# Mutating a nanobody against dinitrogenase iron-molybdenum cofactor biosynthesis protein

The target was a bacterial dinitrogenase iron-molybdenum cofactor biosynthesis protein.

Target sequence: MKVCITARGEGLTAEVDPTFGRAAYFVFVDTETGTLESVANVPGAHGAGVQAAQTVAEKGATVVITGSVGPNAYQGLAAAGVEMYTGATGTVKEALDAFSTGRLTRSGGATGARHGGGGGRGIQ

Starting nanobody, numbered sequentially along the chain: QVQLVESGGGLVQAGGSLRLSCAASGFTGDPYLMAWYRQAPGKEREWVAAIIVSGGSTKYADSVKGRFTISRDNAKNTVYLQMNSLKPEDTAVYYCYVLYDSPYWGQGTQVTVSA

Backbone model:
Amino acid sequence: MKVCITARGEGLTAEVDPTFGRAAYFVFVDTETGTLESVANVPGAHGAGVQAAQTVAEKGATVVITGSVGPNAYQGLAAAGVEMYTGATGTVKEALDAFSTGRLTRSGGATGARHGGGGGRGIQ
Amino acid sequence: QVQLVESGGGLVQAGGSLRLSCAASGFTGDPYLMAWYRQAPGKEREWVAAIIVSGGSTKYADSVKGRFTISRDNAKNTVYLQMNSLKPEDTAVYYCYVLYDSPYWGQGTQVTVSA
């Protein structure tokens, strides 16, 4: 699968850029072949979050790893069927390692309110 | 300085087996992914198999699935390709590949499978 990591520079030693839509670079890694491509984030006709989501989807990524994803970026990525993992820190390689070992949280869960059931308090 | 040294290539009859090795050195930590590629004469280089170092997940090209096994020595940054049931179409130069900070390639080792 192709994974996109938002970064402050190119390659696996770059630091994660924590804000998806305004990240300096998108680093693409194919987790099967190990191919690597780094792409500068370039402003387009859409807002930053929507344009970033389009760029990632057009490159064929099915997963995004980043610090945070804003509402417009979330909607764009979700519409393209791209899974989102948030809370990434450190280098691109450290984020990839965390993803590979299940240490990142998939975005799309609201804190305590995504659906009823479990927990100590009912939410309707 | 990163170095990748392949060994274990050679001539083998169809149906035979070979084990390739790639010793990787010059890293200050673990790479992300180690892999094997191959290039037959007159063809583009193609991916064969990969292992993700963290967690040890393995993947294979359809053409080698069930016949080839990639593995890694956890302590030594050495990756292996066990090639069984070899066919003449497996004849190629086999390249070690490591994704660490960036891509690194070995010089290749020749595998020749005779009919």

All structures and binding changes described here were predicted by computation, not measured.

## Round 1: S102->M

The binder's S102, in CDR3, only grazed target L36. With methionine there, the design was predicted to bind far more tightly and became the running best. M102 still made only marginal contact with that leucine, but binder D101 now rested against target T13, so the benefit may have come indirectly, through the seating of the loop.

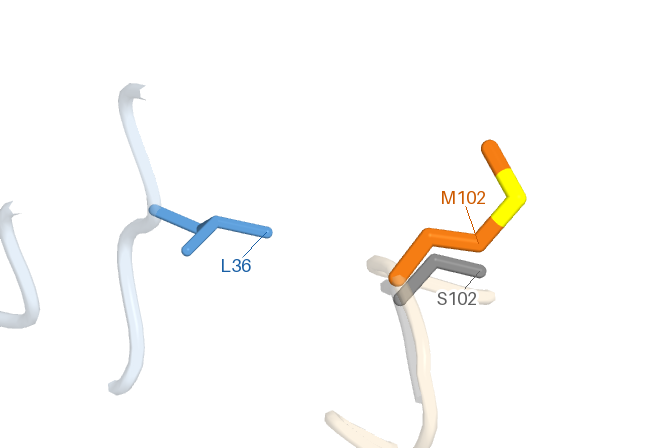
S102->M beside target L36, with the old side chain in gray, the new one in orange and the target in blue. Here and below, any dashes link polar atoms that lie close in one sampled model; a bond that most other predictions lack is treated as absent in the text.

## Round 2: Y100->H

Y100 of CDR3 lay just within reach of target L12. Histidine underperformed the running best in silico and was dropped. It brushed the same leucine, but binder D101 lost its contact with target T13, suggesting that the tyrosine helped position its neighbor.

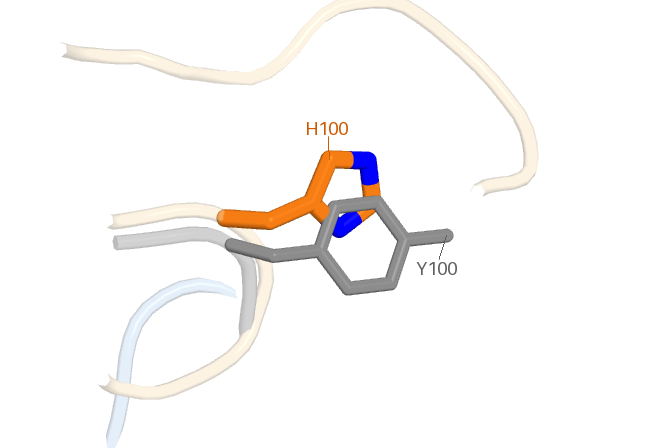
Y100->H, with no target residue near enough to be drawn.

## Round 3: S54->R + D101->I

In CDR2, S54 lay against target D97, while binder D101 formed a backbone-to-backbone hydrogen bond with target L12 and touched T13 beside it. The pair was predicted to be strongly deleterious. The variant could not be placed reliably on the target, leaving it unclear which mutation was responsible.

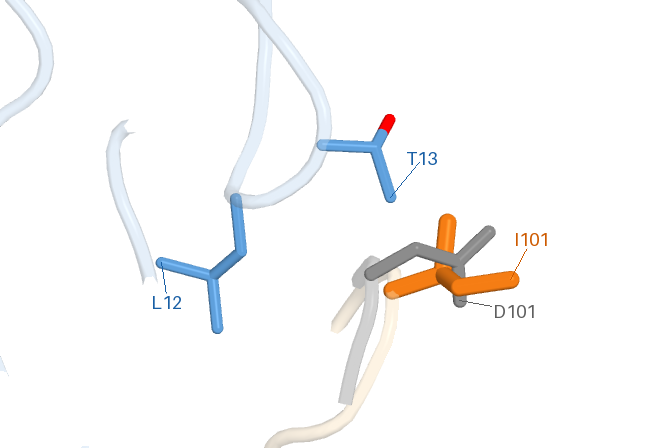
D101->I with target L12 and T13.

## Round 4: Y32->N + Y100->F

Y32 of CDR1 covered target L12, V29 and L96, whereas binder Y100 only skimmed the first of these. This variant was predicted to bind far more weakly. No dependable pose emerged, plausibly because a small, polar asparagine could not cover that hydrophobic patch, although the phenylalanine may have contributed.

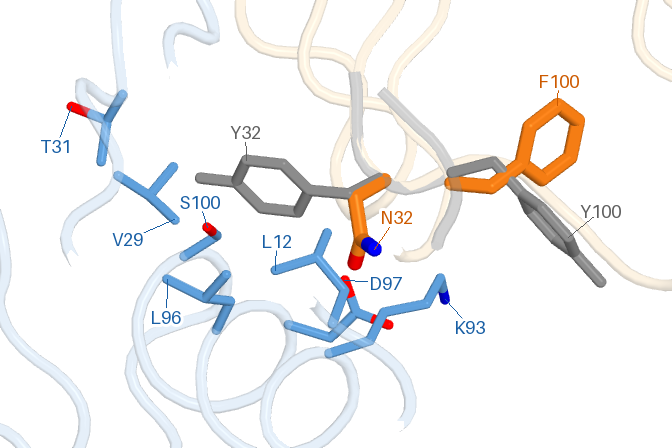
Y32->N + Y100->F laid onto the earlier pose, with target L12, V29, K93 and L96 among the residues drawn.

## Round 5: P31->D + Y32->Q

Binder P31 made glancing contact with target K93, next to the CDR1 tyrosine on the hydrophobic patch. In silico, the double mutant fell far short of the running best. Its binding mode was uncertain. Any attraction between aspartate and the lysine apparently failed to offset the loss of a rigid proline and an aromatic ring.

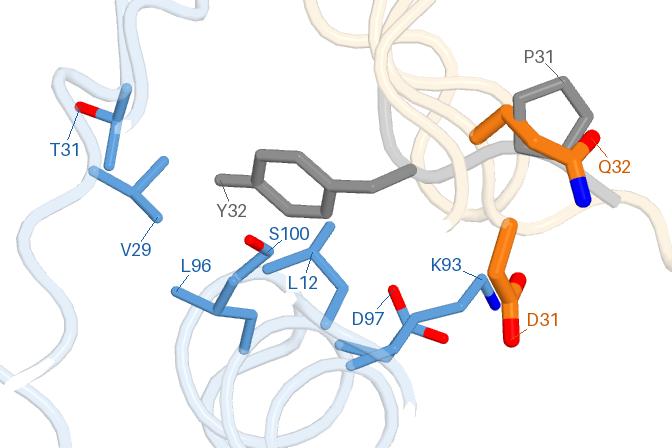
P31->D + Y32->Q superimposed on the earlier pose, near target L12, V29, K93 and L96.

## Round 6: P31->A + Y32->N

The same CDR1 residues, one bordering target K93 and the other on target L12, V29 and L96, were replaced again. Predicted binding was much weaker, and no trustworthy complex was obtained. A polar amide at binder position 32 was common to rounds 4 to 6, making it the likeliest cause, though it was never tested alone.

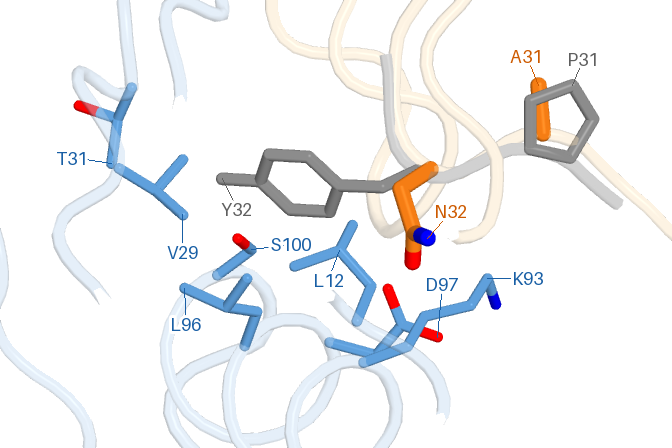
P31->A + Y32->N laid onto the earlier pose, near target L12, V29, K93 and L96.

## Round 7: I52->H + L99->S

I52 of CDR2 leaned on target T31, and L99 of CDR3 sat among target L12, G34 and L36. Replacing both was predicted to be highly deleterious. The histidine and serine formed hydrogen bonds to the target backbone at T31 and G34, respectively. Because polar groups must shed water to make such bonds, these probably repaid little of the lost hydrophobic packing.

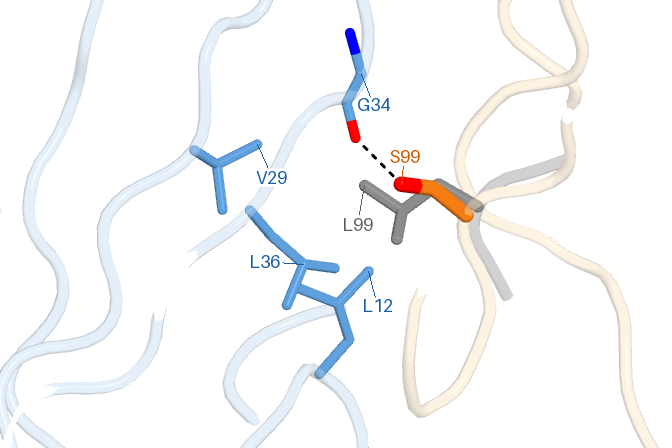
L99->S with target L12, V29, G34 and L36.

## Round 8: Y100->N + M102->L

Binder Y100 and M102 lightly touched target L12 and L36, respectively. The variant underperformed by a wide margin in silico. The asparagine grazed target L12 and K93, and the leucine target G11. Such faint contacts did not explain so large a loss.

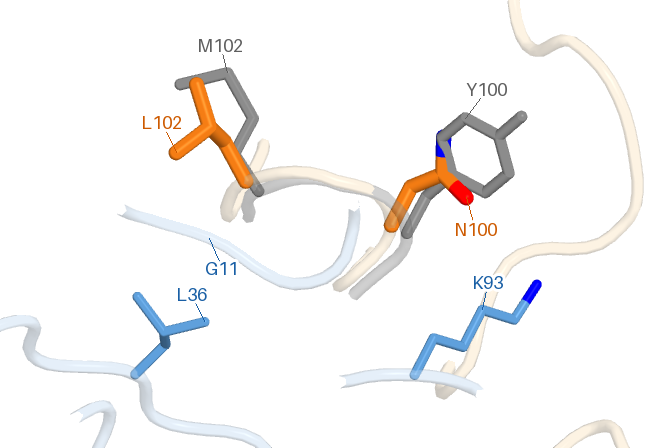
Y100->N + M102->L with target G11, L36 and K93.

## Round 9: L33->N + Y100->D

L33 of CDR1 lay across target T33 and G34, while binder Y100 bordered target L12. Together, the mutations were predicted to weaken binding greatly. The asparagine hydrogen-bonded to the backbone of target T33 and still touched G34, but the surroundings shifted. Framework W47 lost its hold on target E32, and framework Y37 moved its hydrogen bond from target T33 to T35. New contacts from binder Y97 to target L36 and binder M102 to target E10 seemingly did not compensate.

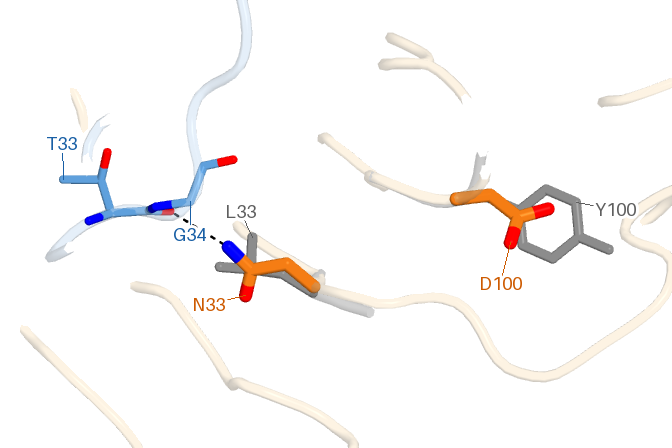
L33->N + Y100->D with target T33 and G34, the old binder laid onto the new pose.

## Round 10: P103->L

P103 of CDR3 rested on target L36. The leucine variant was predicted to bind far more weakly and had no well-defined pose. Since leucine is also nonpolar, proline's compact shape or its restraint of the backbone probably mattered.

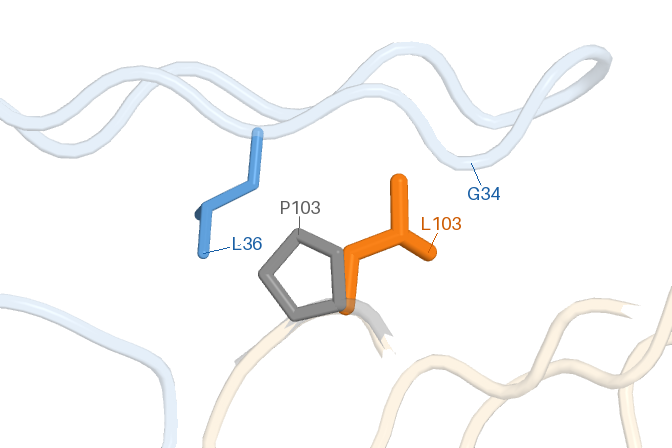
P103->L superimposed on the earlier pose, with target G34 and L36.

## Round 11: Y32->W + S54->V

In the running best, which still carried only S102->M, Y32 covered target L12, V29 and L96, and S54 met target D97. The new pair outperformed it in silico and was carried forward. Tryptophan kept the tyrosine's partners and added target T31 and K93, while valine stayed against target D97. Broader coverage by the larger ring was a plausible reason, although the valine's share could not be separated.

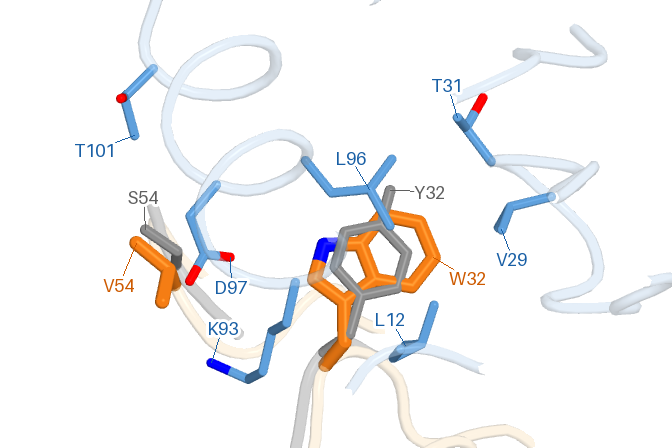
Y32->W + S54->V with target L12, V29, T31, K93, L96, D97 and T101.

## Round 12: L99->Y

Binder L99 occupied the space by target L12, G34 and L36. Tyrosine was predicted to be deleterious. The nanobody adopted a different pose, with Y99 against target V50, Q75 and G76 and hydrogen-bonded to the backbone of target N72. The original site may have been too tight for the ring.

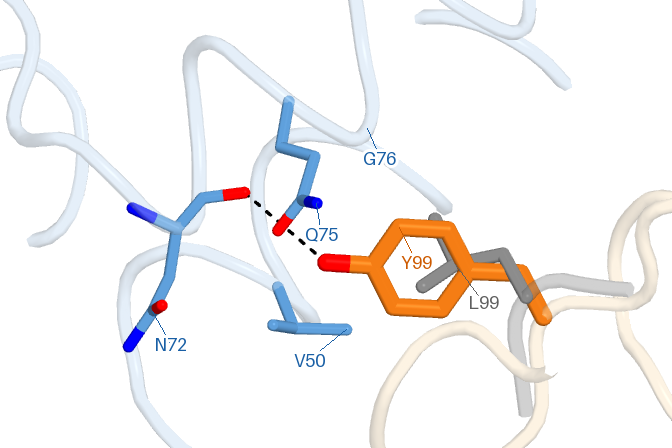
L99->Y with target V50, N72, Q75 and G76, the old binder laid onto the new pose.

## Round 13: V54->L + Y97->N

Binder V54 touched target D97, and Y97 of CDR3 both lay on target G34 and hydrogen-bonded to its backbone. A large drop in predicted binding followed. The leucine additionally reached target T101, but the asparagine only skimmed target T33 and G34, and binder W32 lost target L12. Asparagine was probably too short to stand in for tyrosine.

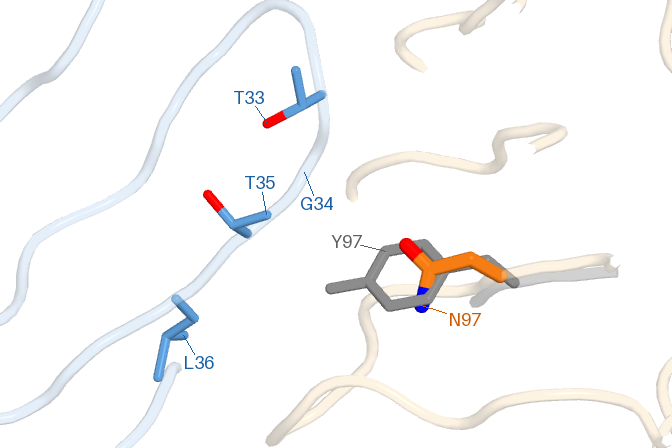
Y97->N with target T33, G34, T35 and L36.

## Round 14: D101->F

Binder D101 paired its backbone with that of target L12 and touched target T13. Phenylalanine greatly underperformed in silico. It preserved both interactions and added packing against target L12, but binder W32 lost contact with that leucine and with target K93. The two rings may have competed for the same surface.

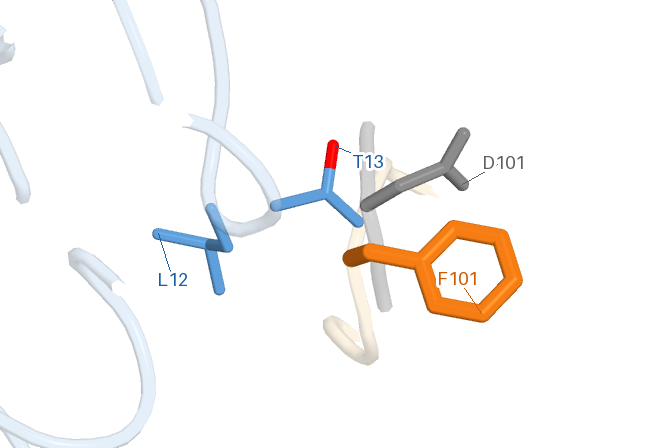
D101->F with target L12 and T13.

## Round 15: A50->Y + Y97->K

A50 of CDR2 scarcely reached target E32, while binder Y97 held target G34. The combination was predicted to be severely deleterious and could not be positioned with confidence. Crowding by the new tyrosine, loss of the old one, or both could have been responsible.

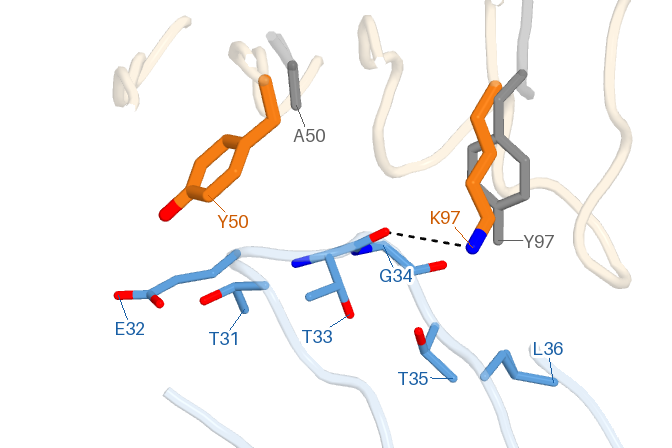
A50->Y + Y97->K with target residues T31 through L36.

## Round 16: W32->K + A50->N

Binder W32 spanned target L12, V29, T31, K93 and L96, and binder A50 lay at the edge of target E32. This variant was predicted to bind much more weakly, and its pose was unresolved. A charge on the hydrophobic patch was the likely problem, echoing the earlier polar replacements, though the asparagine could not be excluded.

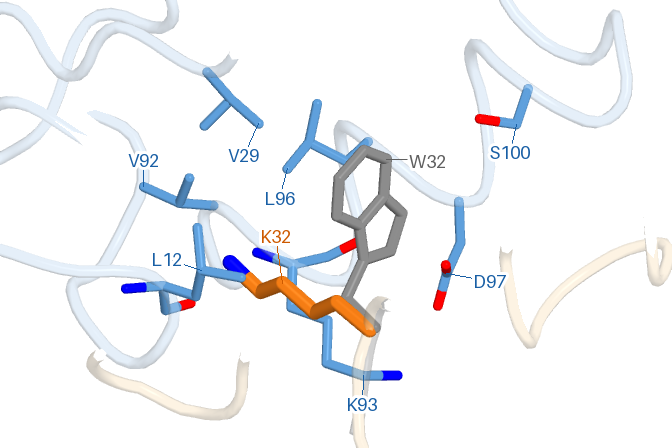
W32->K laid onto the earlier pose, near target L12, V29, V92, K93 and L96.

## Round 17: G55->N + S57->D

Neither G55 nor S57 of CDR2 touched the target consistently. The double mutant was predicted to bind more tightly and became the running best. N55 hydrogen-bonded to the backbone of target S100, and binder V54 gained target T101, while binder D57 made no lasting contact. A better grip on the target helix probably helped, but an indirect contribution from the aspartate remained possible.

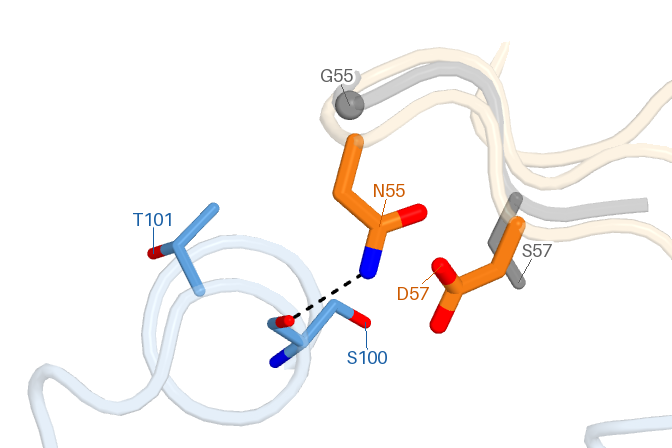
G55->N + S57->D with target S100 and T101.

## Y32->W + S54->V + G55->N + S57->D + S102->M

The best design overall combined these five mutations. It was predicted to bind far more tightly than the starting nanobody, with a confidently modelled interface.

Final sequence: QVQLVESGGGLVQAGGSLRLSCAASGFTGDPWLMAWYRQAPGKEREWVAAIIVVNGDTKYADSVKGRFTISRDNAKNTVYLQMNSLKPEDTAVYYCYVLYDMPYWGQGTQVTVSA

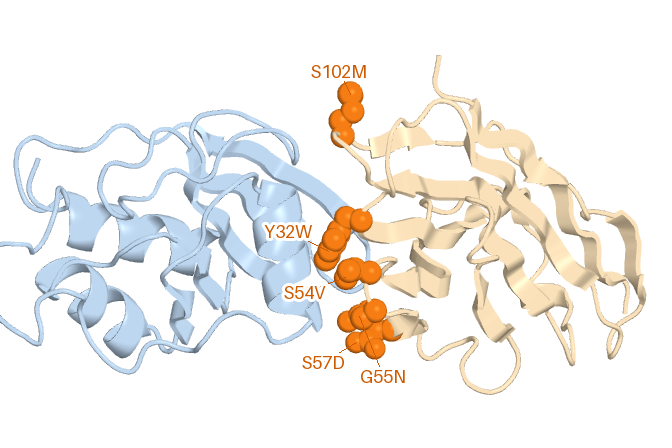
The final complex, with the target in pale blue, the binder in pale orange and the mutated side chains as orange spheres.

The predictions favored a large aromatic residue at binder position 32, covering target L12, V29 and L96, with leucine at 99 and proline at 103 against target L36. They also favored preserving the backbone hydrogen bonds from binder W47, Y37 and Y97 to target E32, T33 and G34, supported by packing from binder L33 and K59. In CDR3, D101 paired with the backbone of target L12, and its neighbors Y100 and M102 were preferred despite little direct contact. In CDR2, a compact V54 and a hydrogen-bonding N55, accompanied by D57, suited the target helix from D97 to T101.

The predictions disfavored variants that put polar or charged side chains in place of the binder's packing residues at 32, 33, 97 or 99, although these mutations always came paired with another. Aromatic rings at 99 or 101 and leucine at 103 were each disfavored alone. New contacts did not improve predicted binding when they came at the cost of these established ones.